Mutating an antibody against a fungal DRBM domain

An arginine sits on a helix at one edge of this binding site, a long, positively charged side chain with leucines for neighbors. It belongs to a DRBM domain-containing protein from the fungal family Omphalotaceae, and the sequence here may be just one domain of that protein. The binder is an antibody Fv, with a heavy chain (HC) and a light chain (LC). Every structure and outcome below comes from a structure prediction model, so the effects on binding are informed guesses that nobody has measured.

Target: MNPILPSPLISTISLSMDEFVHALNNLAQSRHLTVYYSDTHTGTQHAGVWLSIVYINGVEHGRGTGTSRKDAHAAAAKEALRVLELV

Starting design: VH: QVQLKQSGPGLVQPSQSLSITCTVSGFSLTDDKFHWVRQSPGKGLEWLGVINYKGRKSYNTPFTSRLSINKDNSKSQVFFKMNSLQSNDTAIYYCARQKSLTDLYIDYWGQGTLVTVSA VL: DILLTQSPVILSVSPGERVSFSCRASQSVYKKLHWYQQRTNGSPRLLIKYATQSADGIPSRFSGSGSGTDFTLSINSVESEDIADYYCQQSNSLPWTFGAGTKLELK

This is the structural model for those sequences.
């Protein structure tokens, strides 16, 4: 269940959280885009929250939070793909 | 220089269909997205839908049952069709270009097509 | 849908004056807010992209500021050719939405 660029029928298919970062990276490679994540951690090491903001060519495209940096990246990438109208 | 040229003005009877062709010159269609926006006295500027470079379409929710956006890259044309028009669909209809999939703004607008729905 | 509220509805000014146009979003659009000019009988024309960046060929008297929910378009010295309607537009989420516009007119 890992399609990157869905057809109209694929609008009902979800990517897994790991696949959002991969899909955005693949898009960036194929289109020569600059993708940058700004990561911030708040709270204690055991109860903290990560915030990630993803920038594409210097423009914020998505934000996400998670209990790990990886989960925050995935949430930010998912939002960026939604803004790009790819999910 | 990029131009978006729309087919001419239309008088449409109630419940009939509207078709507009947007012809793009001065640039390739391969990476661009094309939006359709209408402007009316009652609702102002209203986004209707978009077709992306791969042909994926997204429509504003009120229009999903009666709107169809298509394109033909070989002819540099984008097509707008809306069914079941009523008097409140009277508006100026614009095609509008988003230069690339990652530039989140419209850089060029067509000249607009005035559509009047009469009794 | 993200509501964009523009104020005032009408700005009446003399040539050479500085004017500011306000746009407020119902939720954060970050920097994904753009400004367009529409002259009578014309199509919209991009002025400012991403809240602050001038579009190609736009006179330096136009500037934009803001992020999040509060945005401003400014003209530092109004000229007669600036008489138009001005609209903000967000591209943070579909549907893309526009403000109702601010009309700029000369006294």
């Amino acid at each position: 269940m890992n399609p990157i660029l869905p057809s109209p029928l694929i609008s009902t298919i979800s990517l897994s959280m790991d696949e959002f970062v991969h899909a955005l990276n693949n898009l960036a490679q194929s289109r020569h885009l600059t993708v940058y994540y700004s990561d911030t951690h708040t709270g204690t090491q055991h109860a903290g929250v990560w915030l990630s903001i993803v920038y594409i060519n210097g423009v914020e495209h998505g934000r996400g939070t998670g209990t790990s940096r990886k989960d925050a990246h995935a949430a930010a990438a998912k939002e960026a793909l939604r803004v790009l109208e790819l999910v | 220089q990029v131009q978006l040229k729309q087919s001419g003005p239309g008088l449409v009877q109630p419940s009939q269909s509207l078709s507009i062709t947007c012809t793009v010159s001065g640039f390739s269609l391969t990476d661009d997205k094309f939006h359709w926006v209408r402007q009316s006295p009652g609702k102002g500027l209203e986004w209707l839908g978009v077709i992306n470079y791969k042909g994926r379409k997204s429509y504003n929710t009120p229009f999903t049952s009666r709107l169809s956006i298509n394109k033909d890259n070989s002819k540099s044309q984008v097509f707008f069709k809306m069914n079941s028009l009523q008097s409140n669909d009277t508006a100026i209809y614009y095609c509008a270009r988003q230069k690339s999939l990652t530039d989140l703004y419209i850089d060029y607008w067509g000249q607009g097509t005035l559509v009047t729905v009469s009794a | 849908d993200i509501l964009l509220t523009q104020s005032p509805v009408i700005l009446s000014v003399s040539p050479g004056e500085r004017v500011s146009f306000s746009c407020r979003a119902s939720q954060s659009v970050y920097k994904k807010l753009h400004w367009y000019q529409q002259r009578t009988n014309g199509s919209p024309r991009l002025l400012i992209k991403y809240a602050t960046q001038s579009a190609d060929g736009i006179p330096s008297r136009f500037s934009g500021s803001g992020s999040g929910t509060d945005f401003t378009l400014s003209i530092n010295s109004v000229e007669s050719e600036d008489i138009a309607d001005y609209y903000c537009q967000q591209s943070n989420s579909l549907p893309w939405t526009f403000g109702a516009g601010t009309k700029l007119e000369l006294k």

Numbering runs sequentially along each chain. Antibody residues carry HC or LC, and unlabeled residues belong to the target.

At the start, HC Asp31 forms a salt bridge with that arginine, Arg31. The third HC loop lies across Leu33, His61, Val83 and Leu84, the second reaches the target's tail from Glu85 onward, and two LC tyrosines rest on the strand from Val59 to Arg63. Each variant is built on the best design so far, the working design, and compared with it.

1. With glutamate in place of HC Leu101, predicted binding is reduced. The leucine, in the third HC loop, packs against Arg31 and Leu84, whereas the variant has no reliable modelled pose. A carboxylate might seem a good partner for arginine, but this spot probably needs a hydrophobic side chain. The leucine stays.

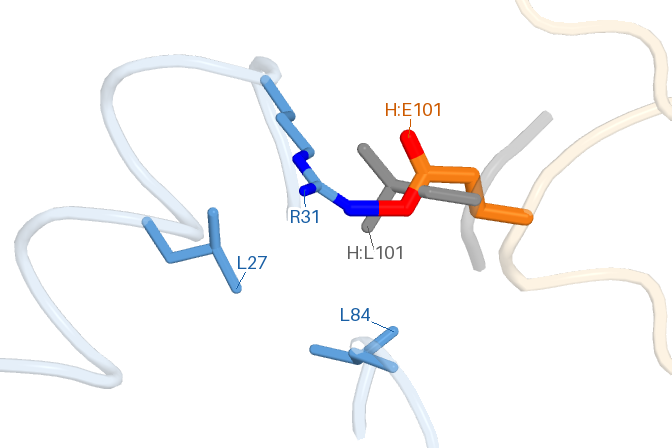
Glutamate in place of HC Leu101 near Leu27, Arg31 and Leu84, with the old side chain gray, the new one orange and target residues blue. These views use one predicted model apiece and draw its polar contacts as dashes; the description keeps to bonds found in a majority of the models.

2. This variant has glutamine in place of HC Tyr53, phenylalanine in place of HC Leu104 and asparagine in place of LC Lys32. It scores far below the working design. The tyrosine lies against Arg31 and hydrogen-bonds to it, the leucine covers His61 and Val83, and the lysine only grazes the strand. The model cannot place the variant with confidence, and no single mutation can be blamed.

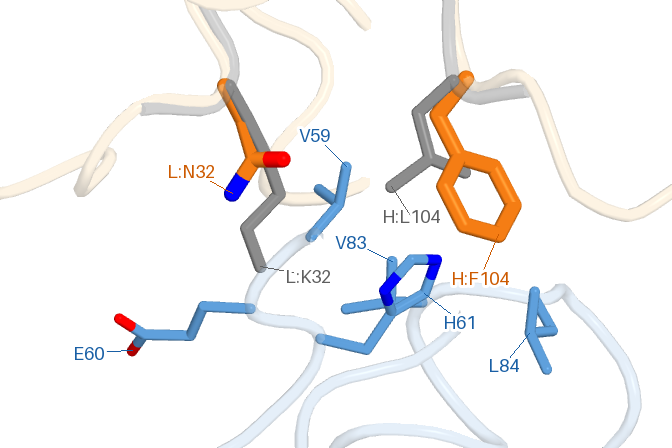
Phenylalanine in place of HC Leu104 and asparagine in place of LC Lys32, overlaid on the earlier pose near Glu60, His61 and Val83.

3. Proline in place of HC Leu101, histidine in place of LC Tyr50 and glutamate in place of LC Ser91 make the antibody much less likely to bind, by the model. The leucine's packing on Arg31 and Leu84 and the tyrosine's on Val59 are both at stake, while the serine has no lasting contact. No dependable pose emerges to separate the three effects.

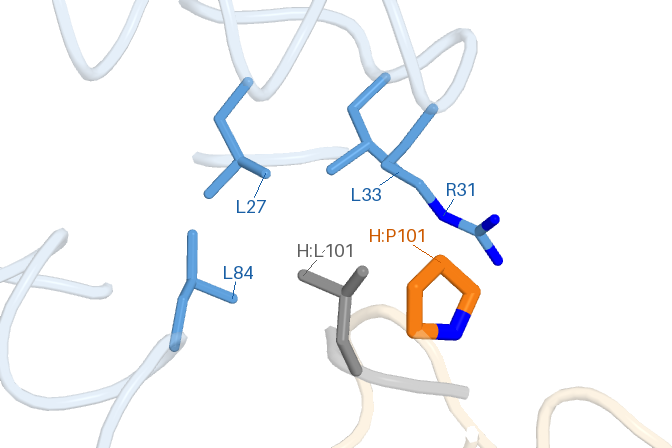
Proline in place of HC Leu101, beside Leu27, Arg31, Leu33 and Leu84.

4. Next come histidine in place of HC Tyr53, alanine in place of HC Lys54 and proline in place of HC Leu104. Predicted affinity decreases sharply. The lysine has no steady partner, but the other mutations replace side chains that pack on Arg31, His61 and Val83, and proline may also distort the third HC loop. The pose is too uncertain to tell, and the starting design remains the working design.

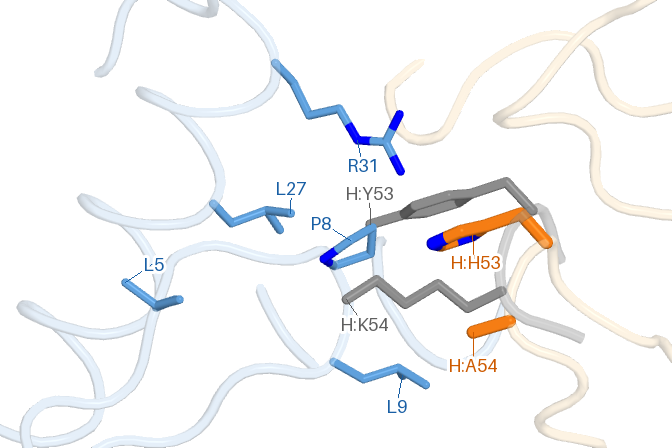
Histidine in place of HC Tyr53 and alanine in place of HC Lys54, with Pro8, Leu9, Leu27 and Arg31.

5. With tryptophan in place of HC Tyr53, arginine in place of LC Tyr30 and phenylalanine in place of LC Asn92, the modelled interface improves. The tryptophan gives up the hydrogen bond to Arg31 but spreads over Leu27, Arg31 and Leu86. In the first LC loop, the arginine keeps the tyrosine's packing on Glu60 and Arg63 and adds salt bridges to Glu60 and Glu79, despite Arg63's like charge nearby. The phenylalanine finds no steady contact, where the asparagine brushed Arg82 and Val83. The gain belongs to the set, and all three mutations are carried forward.

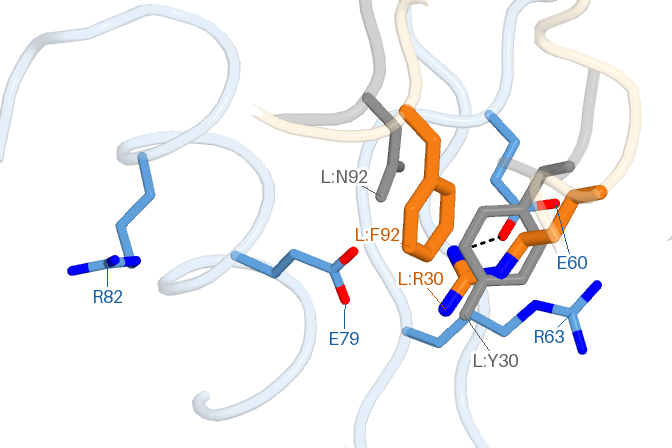
Arginine in place of LC Tyr30 and phenylalanine in place of LC Asn92, with Glu60, Arg63, Glu79 and Arg82.

6. Phenylalanine in place of HC Leu101 leaves predicted binding essentially unchanged. In the current working design the leucine touches its neighbors only lightly, while the ring packs on Leu27, Arg31 and Leu33. The position seems to tolerate a larger hydrophobic group without rewarding it, so the leucine is kept.

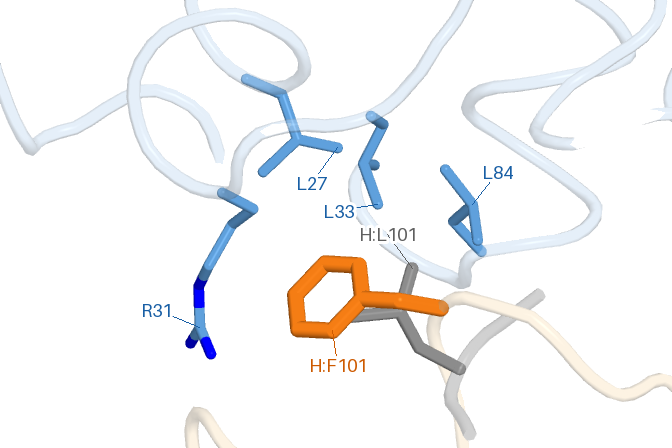
Phenylalanine in place of HC Leu101, among Leu27, Arg31, Leu33 and Leu84.

7. With tryptophan in place of HC Lys33, the variant scores far below the working design. This lysine, in the first HC loop, only skims Val83, Leu84 and Glu85, yet replacing it leaves no trustworthy pose. Perhaps the rigid ring does not fit, or a positive charge matters beside Glu85.

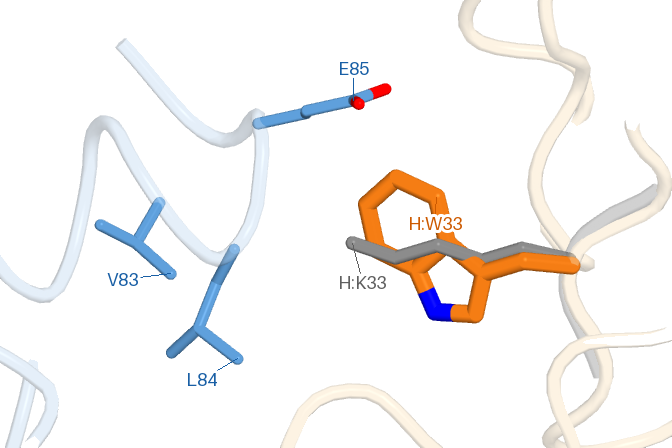
Tryptophan in place of HC Lys33, overlaid on the earlier pose beside Val83, Leu84 and Glu85.

8. Histidine in place of LC Lys32 increases predicted affinity greatly. Both side chains hydrogen-bond to the backbone of Glu60, but the histidine also packs against His61, so a compact polar ring appears to suit this strand. Elsewhere, HC Leu101 settles on Leu27, HC Thr102 settles on Leu84, and LC Phe92 gains a backbone hydrogen bond with Arg82. HC Asn52 and HC Arg56 lose contacts with the tail at Glu85 and Val87, apparently an affordable price. This becomes the working design.

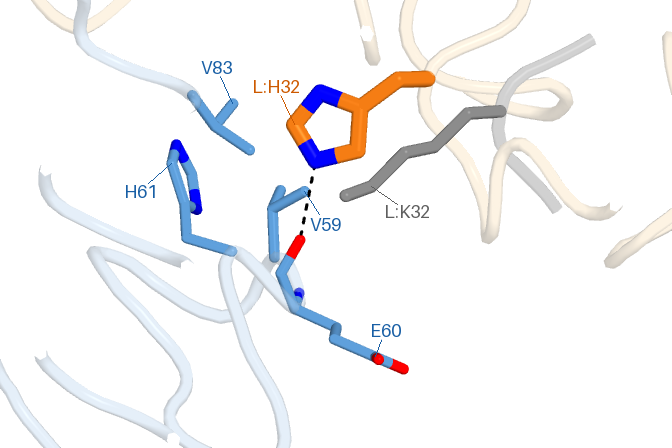
Histidine in place of LC Lys32, with Val59, Glu60, His61 and Val83.

9. Valine in place of HC Leu101, proline in place of LC Phe92 and phenylalanine in place of LC Leu94 cause the modelled interface to deteriorate badly. All three original residues make contacts: HC Leu101 with Leu27 and Leu84, LC Phe92 with Glu79, Arg82 and Val83, and LC Leu94 with Glu85. The variant has no convincing pose, so their shares of the loss are unknown.

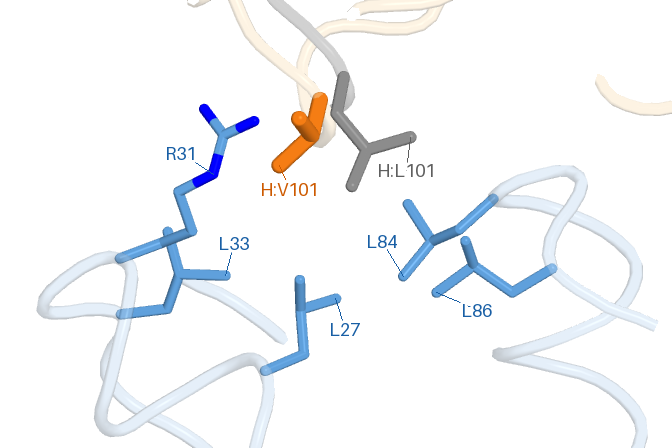
Valine in place of HC Leu101, near Leu27, Arg31, Leu33, Leu84 and Leu86.

10. This variant combines tryptophan in place of HC Leu104, lysine in place of LC His32 and histidine in place of LC Leu94. Predicted binding is strongly reduced. The tryptophan keeps the leucine's contact with Val83 and adds packing and a hydrogen bond at His61, but the lysine barely reaches the target, and LC His94 lies on Val87 instead of Glu85. The antibody shifts, and the contacts with Leu27, Leu84 and Arg82 gained in variant 8 disappear. Undoing that earlier mutation plausibly accounts for part of the loss.

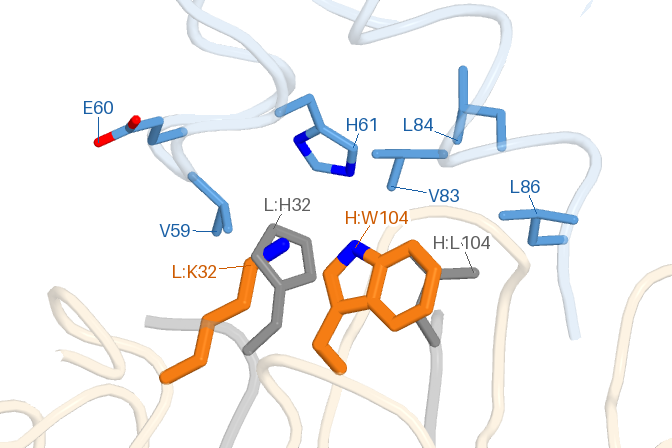
Tryptophan in place of HC Leu104 and lysine in place of LC His32, with Glu60, His61, Val83 and Leu84.

11. Given proline in place of HC Leu101, valine in place of HC Thr102 and serine in place of LC Phe92, the antibody is far less likely to bind, by the model. The proline meets Arg31 instead of Leu27 and Leu84, the valine keeps Leu33 but trades Leu84 for Ile56 and His61, and the serine hardly touches Val83. In the shifted pose, LC His32 leaves His61. New packing by HC Trp53 and HC Leu104 does not seem to make up for the weaker hold on the helices.

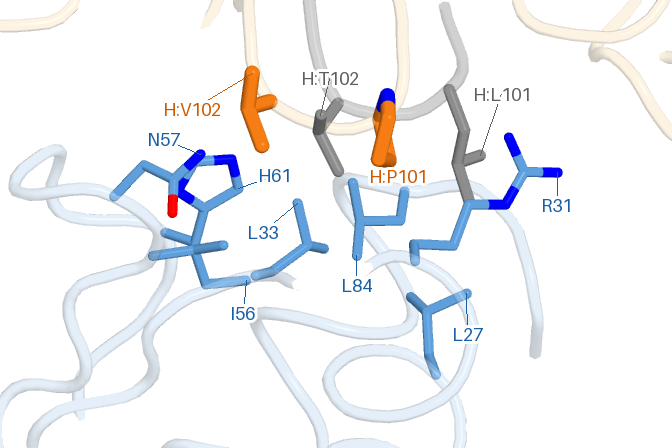
Valine in place of HC Thr102 and proline in place of HC Leu101, with Leu27, Arg31, Leu33, Ile56, His61 and Leu84.

12. Tyrosine in place of LC Arg30, lysine in place of LC His32 and threonine in place of LC Phe92 bring a steep decrease in predicted affinity. The salt bridges to Glu60 and Glu79 go, as do the histidine's hydrogen bond and nearly all the phenylalanine's contact. As the pose moves, the second HC loop gains contacts at Glu85 and Leu86 while the third loses packing on Leu27 and Leu84. The tail looks like a poor substitute.

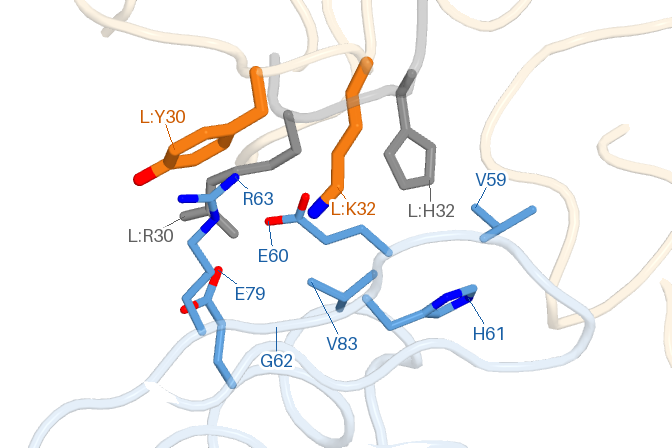
Tyrosine in place of LC Arg30 and lysine in place of LC His32, with Glu60, His61, Arg63 and Glu79.

13. With valine in place of HC Ser100, the modelled interface deteriorates greatly. Neither residue makes steady contact with the target, and the one visible loss is LC His32's packing on His61. The contacts do not explain so large an effect, though a branched side chain could alter the third HC loop's shape.

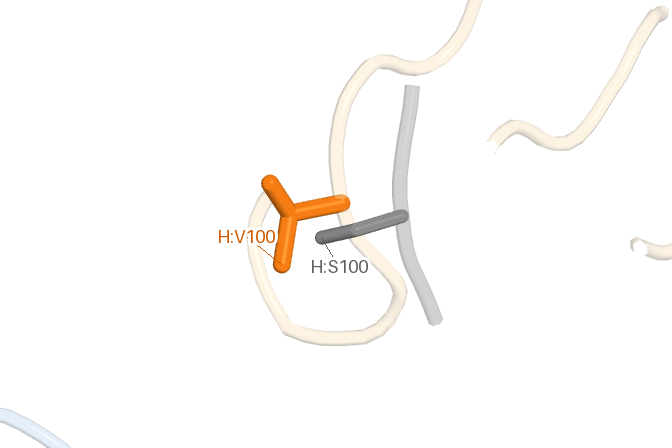
Valine in place of HC Ser100, with no target residue close enough to draw.

14. Tyrosine in place of LC Arg30, this time alone, scores below the working design. The ring packs on Glu60 and Arg63 as the arginine does, but cannot form its salt bridges with Glu60 and Glu79. HC Leu101 also comes off Leu84. Pairing with the glutamates appears to outweigh any repulsion from Arg63, and the arginine stays.

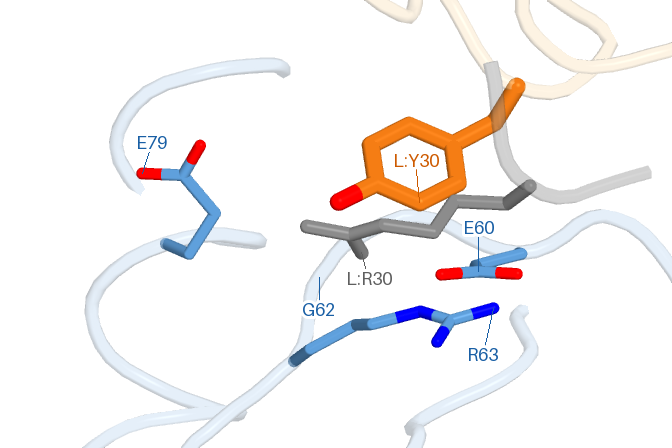
Tyrosine in place of LC Arg30, with Glu60, Gly62, Arg63 and Glu79.

15. Aspartate in place of LC Phe92 reduces predicted binding by a wide margin. The phenylalanine, in the third LC loop, lies on Glu79 and Val83 and has a backbone hydrogen bond with Arg82. The aspartate holds none of these, probably because it is short and shares Glu79's charge. The pose shifts, adding contacts for HC Asn52 and HC Thr102 but costing packing on Leu27, His61 and Arg63.

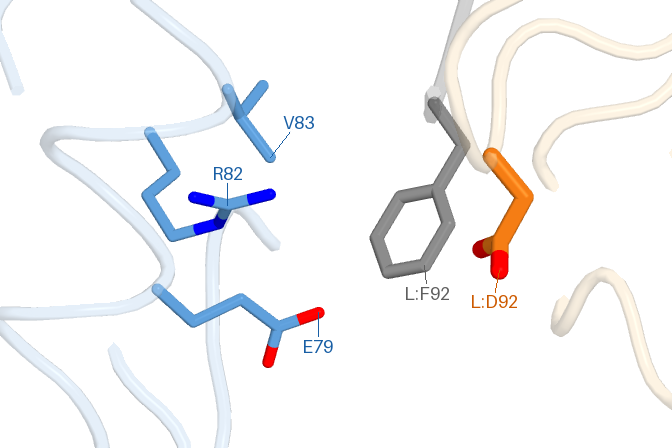
Aspartate in place of LC Phe92, beside Glu79, Arg82 and Val83.

16. With tryptophan in place of LC Phe92, predicted affinity increases. The larger ring keeps all the phenylalanine's contacts and also reaches His61, linking the helix to the strand, which likely explains the gain. LC His32 adds packing on Val59, and HC Leu101 exchanges Leu84 for Arg31. The tryptophan joins the working design.

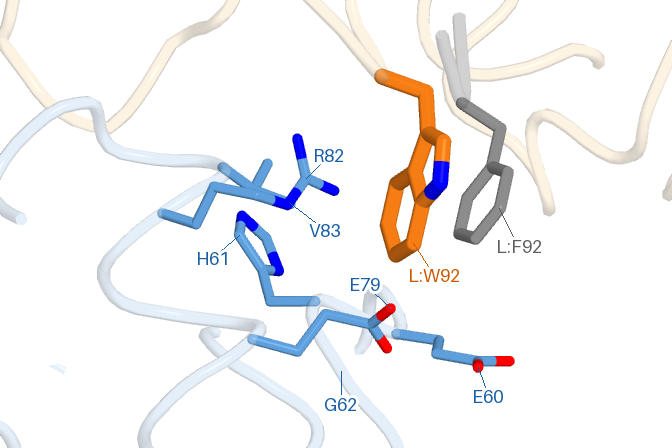
Tryptophan in place of LC Phe92, with Glu60, His61, Glu79, Arg82 and Val83.

17. Tyrosine in place of HC Trp53 scores about level with the working design. In this pose either ring only grazes Arg31, which suggests that the choice between them now matters little. The tryptophan is retained.

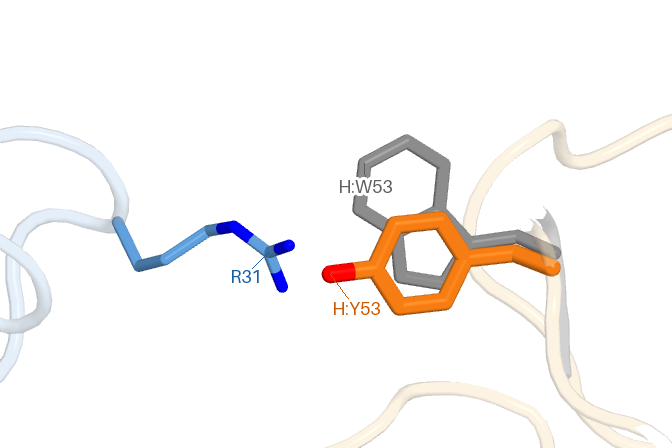
Tyrosine in place of HC Trp53, next to Arg31.

18. Tryptophan in place of HC Leu104, on its own, makes the antibody much less likely to bind, by the model. The ring keeps the leucine's packing on Val83 and Leu84 and adds Leu86, while HC Val50 and HC Asn52 pick up Val87, and HC Leu101 moves from Leu86 to Leu84. However, HC Lys33 loses a salt bridge with Glu85, and LC Leu94 loses its packing there. The extra bulk may push the target's tail out of position.

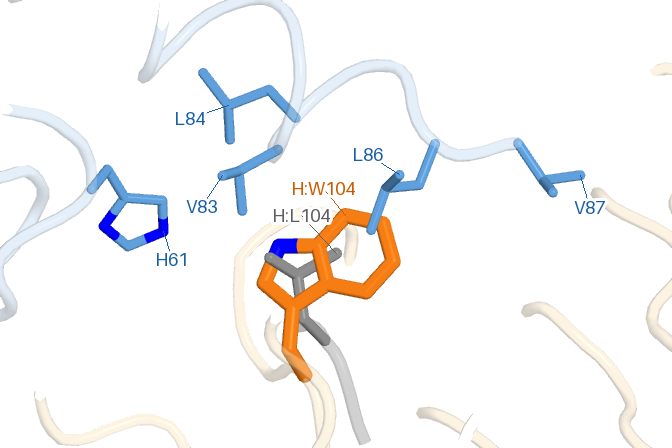
Tryptophan in place of HC Leu104, with His61, Val83, Leu84, Leu86 and Val87.

The best design overall is variant 16, which scores far above the start and has a confidently predicted interface. It carries tryptophan in place of HC Tyr53, arginine in place of LC Tyr30, histidine in place of LC Lys32 and tryptophan in place of LC Asn92.

Final design: VH: QVQLKQSGPGLVQPSQSLSITCTVSGFSLTDDKFHWVRQSPGKGLEWLGVINWKGRKSYNTPFTSRLSINKDNSKSQVFFKMNSLQSNDTAIYYCARQKSLTDLYIDYWGQGTLVTVSA VL: DILLTQSPVILSVSPGERVSFSCRASQSVRKHLHWYQQRTNGSPRLLIKYATQSADGIPSRFSGSGSGTDFTLSINSVESEDIADYYCQQSWSLPWTFGAGTKLELK

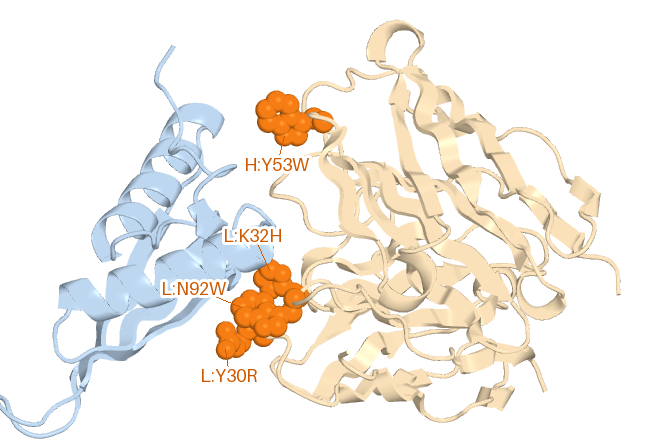
The final complex, with the target pale blue, the antibody pale orange and the side chains that differ from the start as orange spheres.

What does this target want from a binder? Along the strand and the adjacent helix, the predictions favor arginine at LC 30 to pair with Glu60 and Glu79, histidine at LC 32 to bond with the strand's backbone and pack on His61, and a large aromatic at LC 92, preferably tryptophan, to span His61, Glu79 and Val83. On the hydrophobic patch they favor leucine or phenylalanine at HC 101 and leucine at HC 104, with HC Thr102 covering Leu33 and Leu84. HC Lys33 supplies a charge partner for Glu85, while HC 53 accepts either tyrosine or tryptophan. HC Asp31, HC Arg56, LC Tyr50 and LC Leu94 complete the modelled interface, though none is tested alone.

The predictions argue against acidic side chains at HC 101 or LC 92, tryptophan at HC 33 or HC 104, and valine at HC 100, even though that position makes no steady contact. They also warn against chasing extra contacts on the target's tail at the expense of the helices and the strand.